Editing a nanobody against QueH

A glutamate stands out on a helical face of the bacterial epoxyqueuosine reductase QueH, placing a negative charge beside two methionines and a tyrosine. The starting nanobody is modelled against this face. All structures and binding effects described here are computed predictions, and none has been measured.

Target sequence: MKKLLLHTCCGPCLMYPGTKLREKFEVSVFYFNPNIHPDLEYKERLKNAKIVSKSLGFKFVEGEYRPKTYFKKLQKNPQASRCENCYQIRLEETAKKAGKDNFSHFSTTLLVSPYQNRELIIRIGNEIGLKYGVKFVDEDFRPGFKEGREMAKDLNLYLQNFCGCSFSFVEKFNWSEPCKGRTLTRGNGGSGSV

Starting nanobody: QVQLQESGGGLVQPGGSLRLSCAASGSTSGILEMGWYRQAPGKQREQVATILGRSLTTYADSVKGRFTISRDNAKNTVYLQMNSLKPEDTAVYYCNAHRVTRERELEDSWGQGTQVTVSS

Modelled complex:
């Protein structure tokens, strides 16, 4: 069975993509989310992702958590939106890891969220996949979004109210002006939730 | 602390059907995933079918289209409907449950198994 490295943003968002992908691939989870702040939020989401990964029988790999480096990278490409840069950063590290560790495929649990920009994720994933010689899997995981959140609630797993980054937190709770180019709703065009 | 009781195994002719049941009792709150695994003599235990939550199913390639897993959450019971049985399906079938404890740890529980024999 071919090996797939799955970028995972949280436990609930792993449930449906994981059940679908494990039929086709030997899946390993890659938890690389430098966008999640503060540290307590990062650790809480990490714990839930580990639990779901273990239940699904997946190997779990934690990527480096370097929030300062992430903010510097966001600022280096002013031509792209914040969410586009965030996709680029997370997907590129996933593909690098996949290539280094001899995975043939990679994907992301971001594809489960109806609040993410699916077309942009696919474009970025395919471009990065070509760069690192790893195939991006663009399956539509959105049908499983509601069940993943309902299951998390039933199990008292932490449910995220925002994508986990400082910008999404400000947008959700209206502490400052909303991020330009998006509404005050959860994730559209690259704002993360779940 | 989850106890699993399998039933429904037996001897059947090729092409026949069986329905396995697995009832969960004890500390059943927090069950995340339930499923069926099987072990034939001289082989490693393999996943047959699992259900995560209420409806998120996974099947081994060897049983797709022939086996169906379902779950009655009111009774904490999972079923495996096995149709078009083949001699290659002969094995001990084990029920498995993954439960998330109040301490947020994953608890892994196994039944004692039920024999399924498909013989002409």
């Amino acid at each position: 069975m071919k090996k797939l490295l799955l970028h995972t943003c949280c436990g609930p968002c792993l449930m449906y993509p994981g059940t679908k992908l494990r039929e086709k691939f030997e899946v390993s989870v890659f938890y690389f989310n430098p966008n999640i702040h503060p540290d307590l939020e990062y650790k809480e989401r990490l714990k839930n992702a580990k639990i779901v990964s273990k239940s699904l029988g997946f190997k779990f790999v934690e990527g480096e958590y370097r929030p300062k480096t992430y903010f510097k990278k966001l600022q280096k490409n002013p031509q792209a939106s914040r969410c586009e840069n965030c996709y680029q950063i997370r997907l590129e590290e996933t593909a690098k890891k996949a290539g280094k560790d001899n995975f043939s495929h990679f994907s992301t649990t971001l594809l489960v969220s109806p609040y993410q920009n699916r077309e942009l994720i696919i474009r970025i994933g395919n471009e990065i996949g070509l760069k690192y010689g790893v195939k991006f899997v663009d399956e539509d995981f959105r049908p499983g979004f509601k069940e993943g959140r309902e299951m998390a609630k039933d199990l008292n797993l932490y449910l995220q109210n925002f994508c986990g980054c400082s910008f999404s937190f400000v947008e959700k709770f209206n502490w400052s002006e909303p991020c330009k180019g998006r509404t005050l709703t959860r994730g559209n065009g690259g704002s993360g939730s779940v | 602390q989850v106890q699993l009781q399998e039933s429904g195994g037996g001897l059947v002719q090729p092409g026949g059907s069986l329905r396995l049941s697995c009832a969960a009792s004890g500390s059943t709150s927090g069950i995340l995933e339930m499923g069926w695994y099987r072990q034939a003599p001289g082989k490693q235990r393999e996943q047959v079918a699992t259900i995560l939550g209420r409806s998120l199913t996974t099947y081994a390639d060897s049983v797709k289209g022939r086996f169906t897993i379902s779950r009655d959450n009111a009774k904490n019971t999972v079923y495996l409907q096995m149709n078009s049985l083949k001699p290659e399906d002969t094995a001990v079938y084990y029920c498995n449950a993954h439960r998330v404890t109040r301490e947020r740890e994953l608890e892994d529980s196994w039944g004692q198994g039920t024999q399924v024999t498909v013989s002409s």

Numbering runs sequentially along each chain, with no antibody scheme. The glutamate is target E147. CDR2 stretches from there to target T19, R22 and E23, while CDR3 lies along target E44 to S55. Edits are always in the binder, and each candidate is compared with its parent, the best design so far.

Problem: What does T57V in CDR2 do?

Solution: The candidate scores level with the parent, which stays. Threonine only grazes target T19, K20 and E23, and the similarly shaped valine grazes E23, so the hydroxyl seems dispensable.

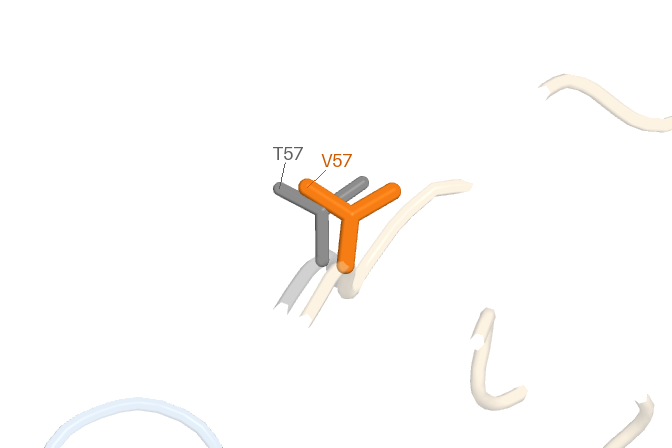
T57V, with the old side chain gray and the new orange; target residues, blue elsewhere, are too distant to appear. Dashes in these pictures mark polar contacts in a single prediction; only those that persist from model to model count as bonds in the text.

Problem: How does E33L+T57V+T58S, spanning CDR1 and CDR2, fare?

Solution: It scores above the parent and replaces it. Binder L33 gives up a salt bridge to target R22 and a hydrogen bond to target S55. Binder S58 still bonds to the target T19 backbone but releases target R22, which gains a hydrogen bond from binder Q47. This comparison alone cannot divide the credit.

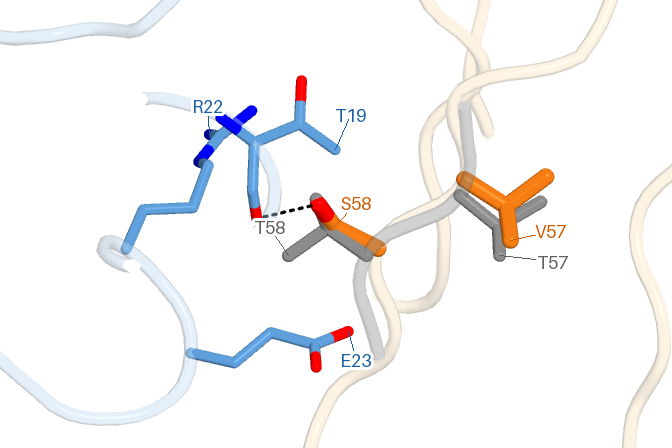
T57V+T58S beside target T19, R22 and E23.

Problem: What follows from L106H in CDR3?

Solution: The predicted effect is strongly negative, and the parent stands. Leucine rests against target K54 and S55, whereas histidine leaves the complex without a reliable model. A polar ring may be a poor substitute for that aliphatic contact.

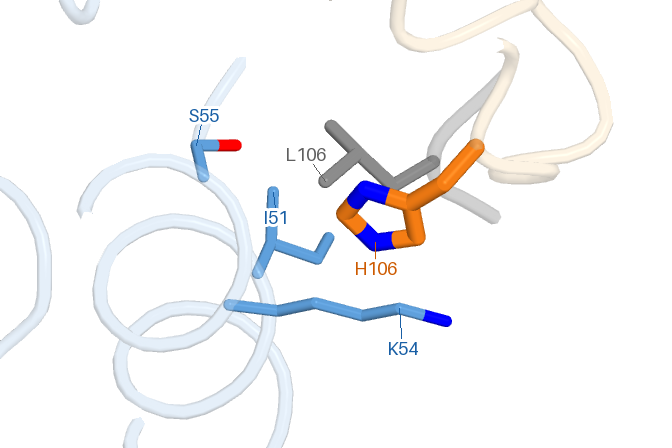
L106H near target I51, K54 and S55.

Problem: Where does G53L+L56A+L106M, in CDR2 and CDR3, land?

Solution: It scores far below the parent and is dropped. Binder G53 gains bulk near target M151, binder L106 changes shape, and alanine removes most of a side chain lying against target M15, Y16, T19, E147 and M151. The candidate cannot be placed with confidence, and no single edit can be blamed.

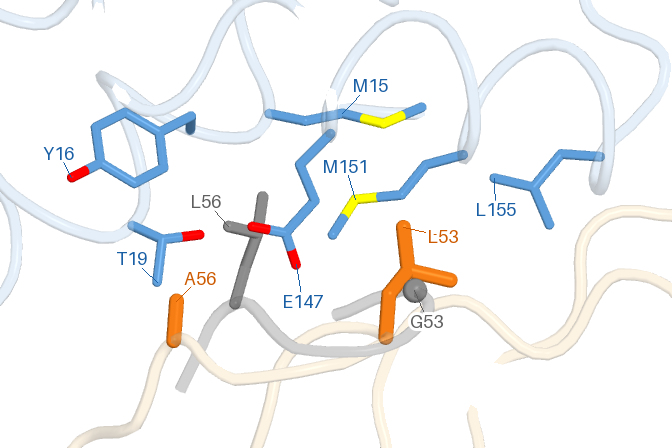
G53L+L56A among target M15, Y16, T19, E147 and M151.

Problem: How does S58L in CDR2 compare?

Solution: It is predicted to diminish binding sharply, so serine stays. Serine bonds to the target T19 backbone and touches target E23. Leucine yields no dependable arrangement, plausibly because it adds bulk and lacks the hydroxyl.

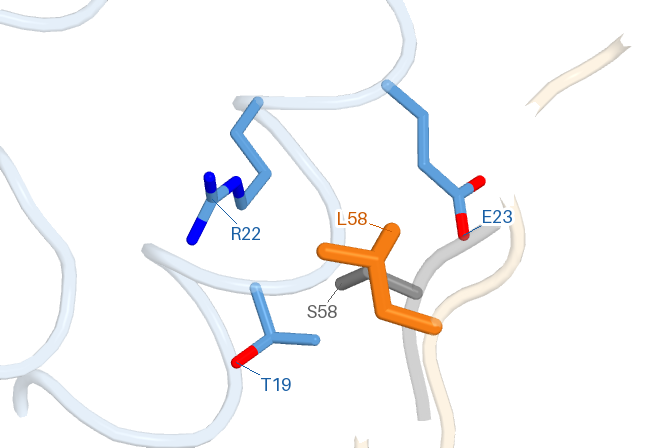
S58L beside target T19, R22 and E23.

Problem: What happens with L56H in CDR2?

Solution: The candidate is far inferior by the score and is set aside. Histidine retains leucine's contacts with target Y16, T19 and E147 but loses M15 and M151. Its rigid, polar ring gains no hydrogen bond in return, which may explain the result.

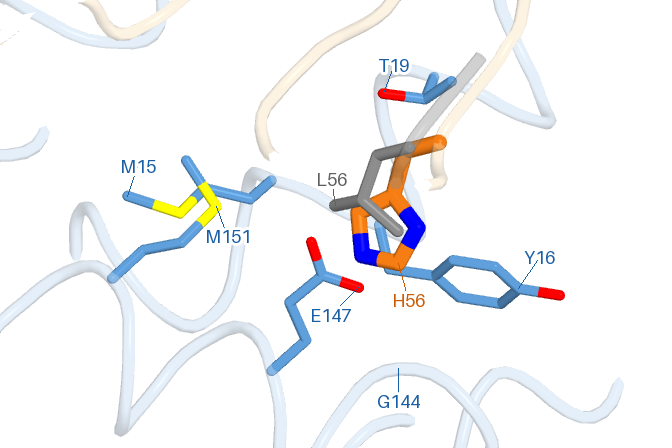
L56H among target M15, Y16, T19, E147 and M151.

Problem: What comes of T50E+S58G+R104Y, across CDR2 and CDR3?

Solution: It scores far below the parent, which remains. The edits remove side chains that hydrogen-bond to target R22 and the T19 backbone, along with a salt bridge to target E44. No trustworthy structure emerges to show which loss matters.

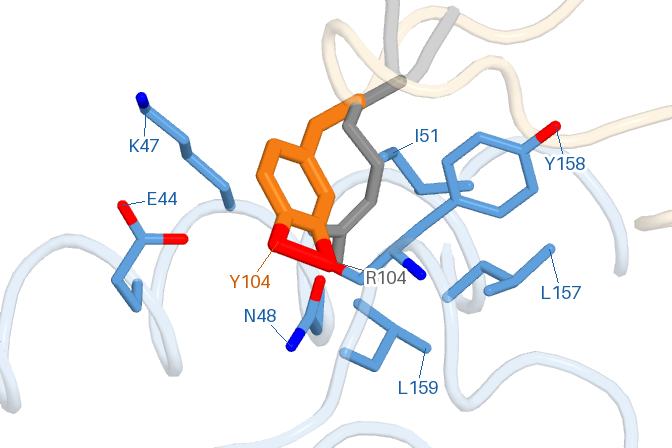
R104Y near target E44, K47, N48 and I51.

Problem: How does S29R+L52I+S58D, in CDR1 and CDR2, perform?

Solution: The predicted effect is about neutral, and the parent is kept. Binder R29 only brushes target D154, and binder I52 adds contact with target L56. Binder D58 trades the target T19 bond for a salt bridge to target R22, which loses its bonds to binder Q47 and T50. Gains and losses may cancel.

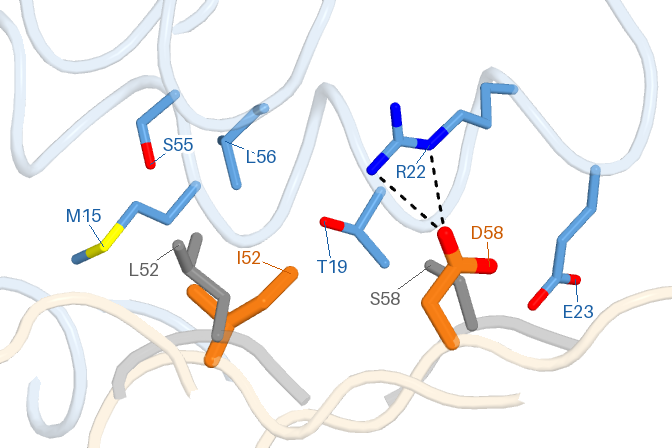
L52I+S58D with target M15, T19, R22 and L56.

Problem: What does the reversion S58T do?

Solution: It is inferior by the score, so serine is retained. Threonine engages target R22 instead of the T19 backbone, and binder Y59 and K64 lose their polar links to target E23. The extra methyl group apparently shifts this stretch, suggesting that serine contributes to the earlier combined gain.

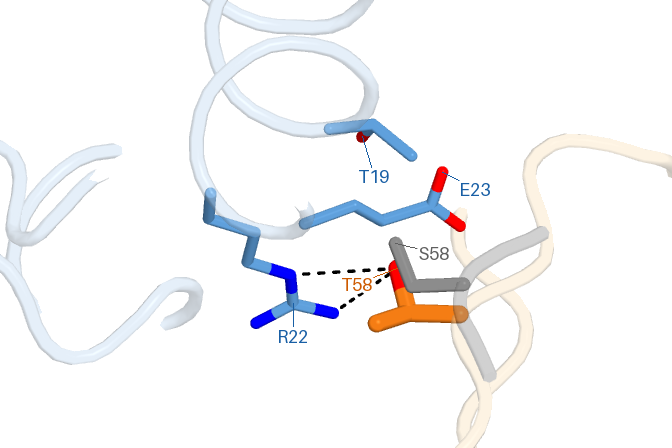
S58T beside target T19, R22 and E23.

Problem: What is the effect of S55D in CDR2?

Solution: Predicted binding is greatly diminished, and the edit is discarded. The binder's serine donates a hydrogen bond to target E147. Aspartate instead sets one negative charge beside another, making repulsion the likely cause. Binder S58 also loses its bond to target T19.

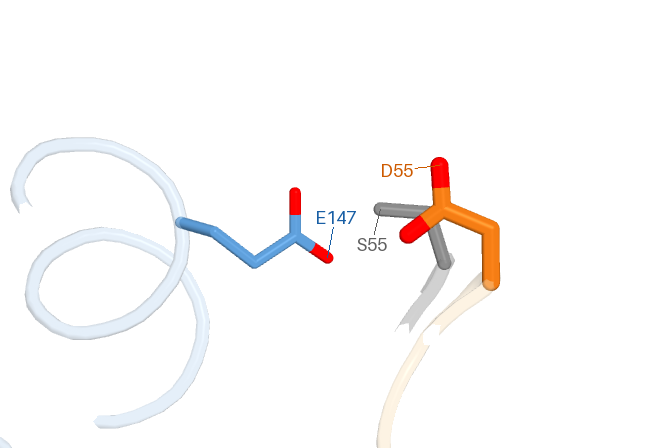
S55D next to target E147.

Problem: Where does R54N+S55G+Y59K, all in CDR2, stand?

Solution: Far below the parent by the score, so none of it carries forward. In the parent, these residues make a salt bridge to target D154, a hydrogen bond to target E147 and a backbone bond to target E23, respectively. The candidate's placement is too uncertain to tell what survives.

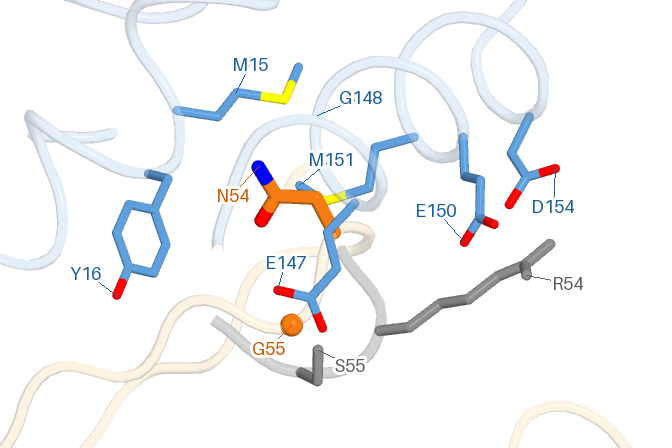
R54N+S55G, overlaid on the parent's pose, near target E147, M151 and D154.

Problem: How does L56T in CDR2 fare?

Solution: It is predicted to boost binding, and the candidate becomes the parent. Threonine leaves target M15 and M151 but stays against Y16 and T19, and it hydrogen-bonds to target E147 through both side chain and backbone. The binder V57 backbone also bonds to target K20. These additions seem to outweigh the losses, which include binder R54's salt bridge to target D154.

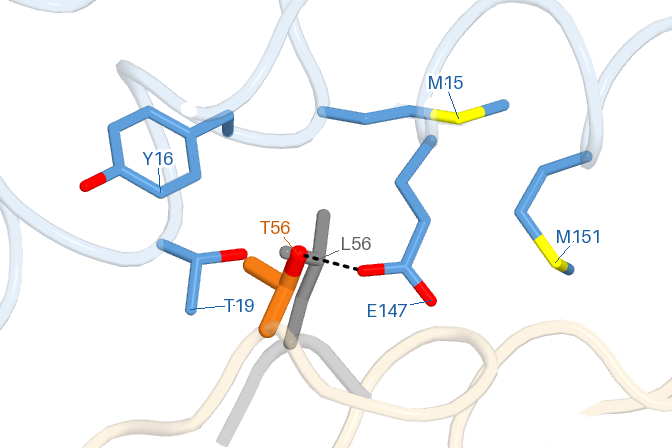
L56T among target M15, Y16, T19, E147 and M151.

Problem: What does G53N in CDR2 bring?

Solution: The predicted effect is negative, and glycine stays. Asparagine settles against target M151, which glycine only skims, but binder R54 and S55 each lose a hydrogen bond to target E147. Glycine may permit the loop shape those bonds need.

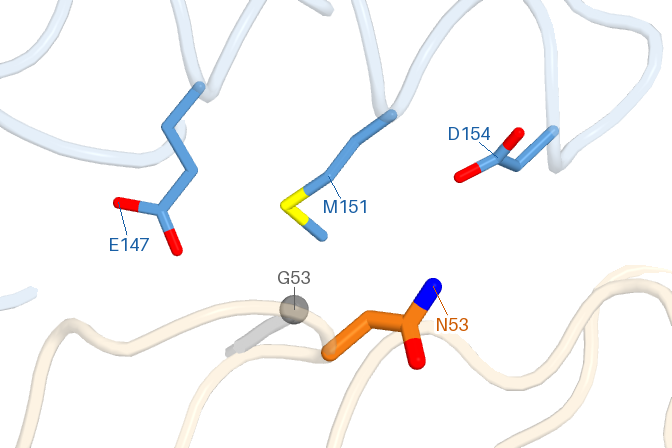
G53N near target E147, M151 and D154.

Problem: What happens when S58D is made alone?

Solution: It scores far below the parent and is not kept. Aspartate again swaps the target T19 bond for a salt bridge to target R22, while binder T50, V57 and Y59 lose bonds to target R22, K20 and E23, respectively. The earlier neutral result may reflect the accompanying edits, or a parent with no V57 bond to lose.

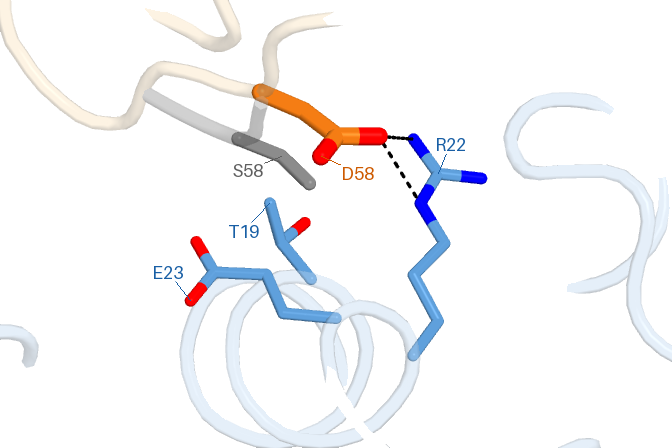
S58D beside target T19, R22 and E23.

Problem: What happens when L52I is made alone?

Solution: The candidate is superior by the score and is adopted. Isoleucine keeps leucine's contact with target M15 and adds target M151, while binder L32 gains target V52 and S55. Branching nearer the backbone probably suits this nonpolar patch, although binder V100 loses touch with target L155.

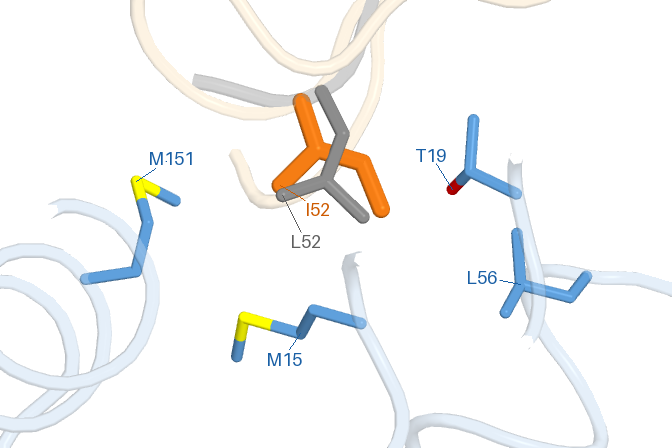
L52I among target M15, T19, L56 and M151.

The best design overall is E33L+L52I+L56T+T57V+T58S. It scores far above the start, and its interface is confidently predicted.

Final sequence: QVQLQESGGGLVQPGGSLRLSCAASGSTSGILLMGWYRQAPGKQREQVATIIGRSTVSYADSVKGRFTISRDNAKNTVYLQMNSLKPEDTAVYYCNAHRVTRERELEDSWGQGTQVTVSS

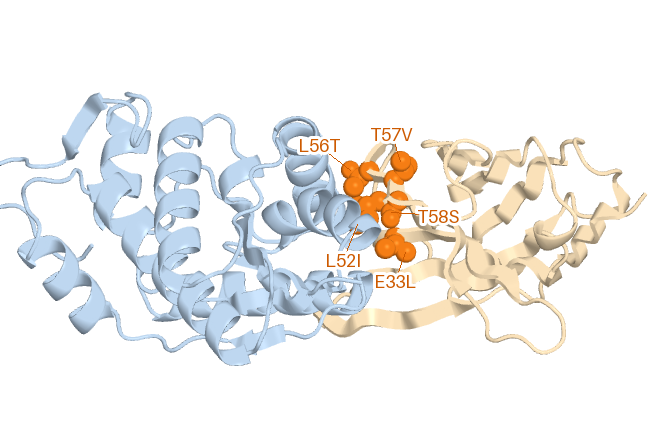
The final complex, with the target pale blue, the binder pale orange and the side chains that differ from the start as orange spheres.

The predictions favor a binder whose CDR2 surrounds target E147 with hydrogen bonds, using small hydroxyl side chains at binder S55 and T56, with glycine at 53. They also prefer isoleucine at 52 against the target's methionines and serine at 58 against the target T19 backbone. Binder L32, V100 and L106 supply nonpolar contact, and binder T50, K64, H98 and R104 add polar links, though among these only L106 is tested alone. The features to avoid in the binder are a negative charge at 55, histidine at 56 or 106, and a side chain larger than serine at 58, even one that offers a new salt bridge.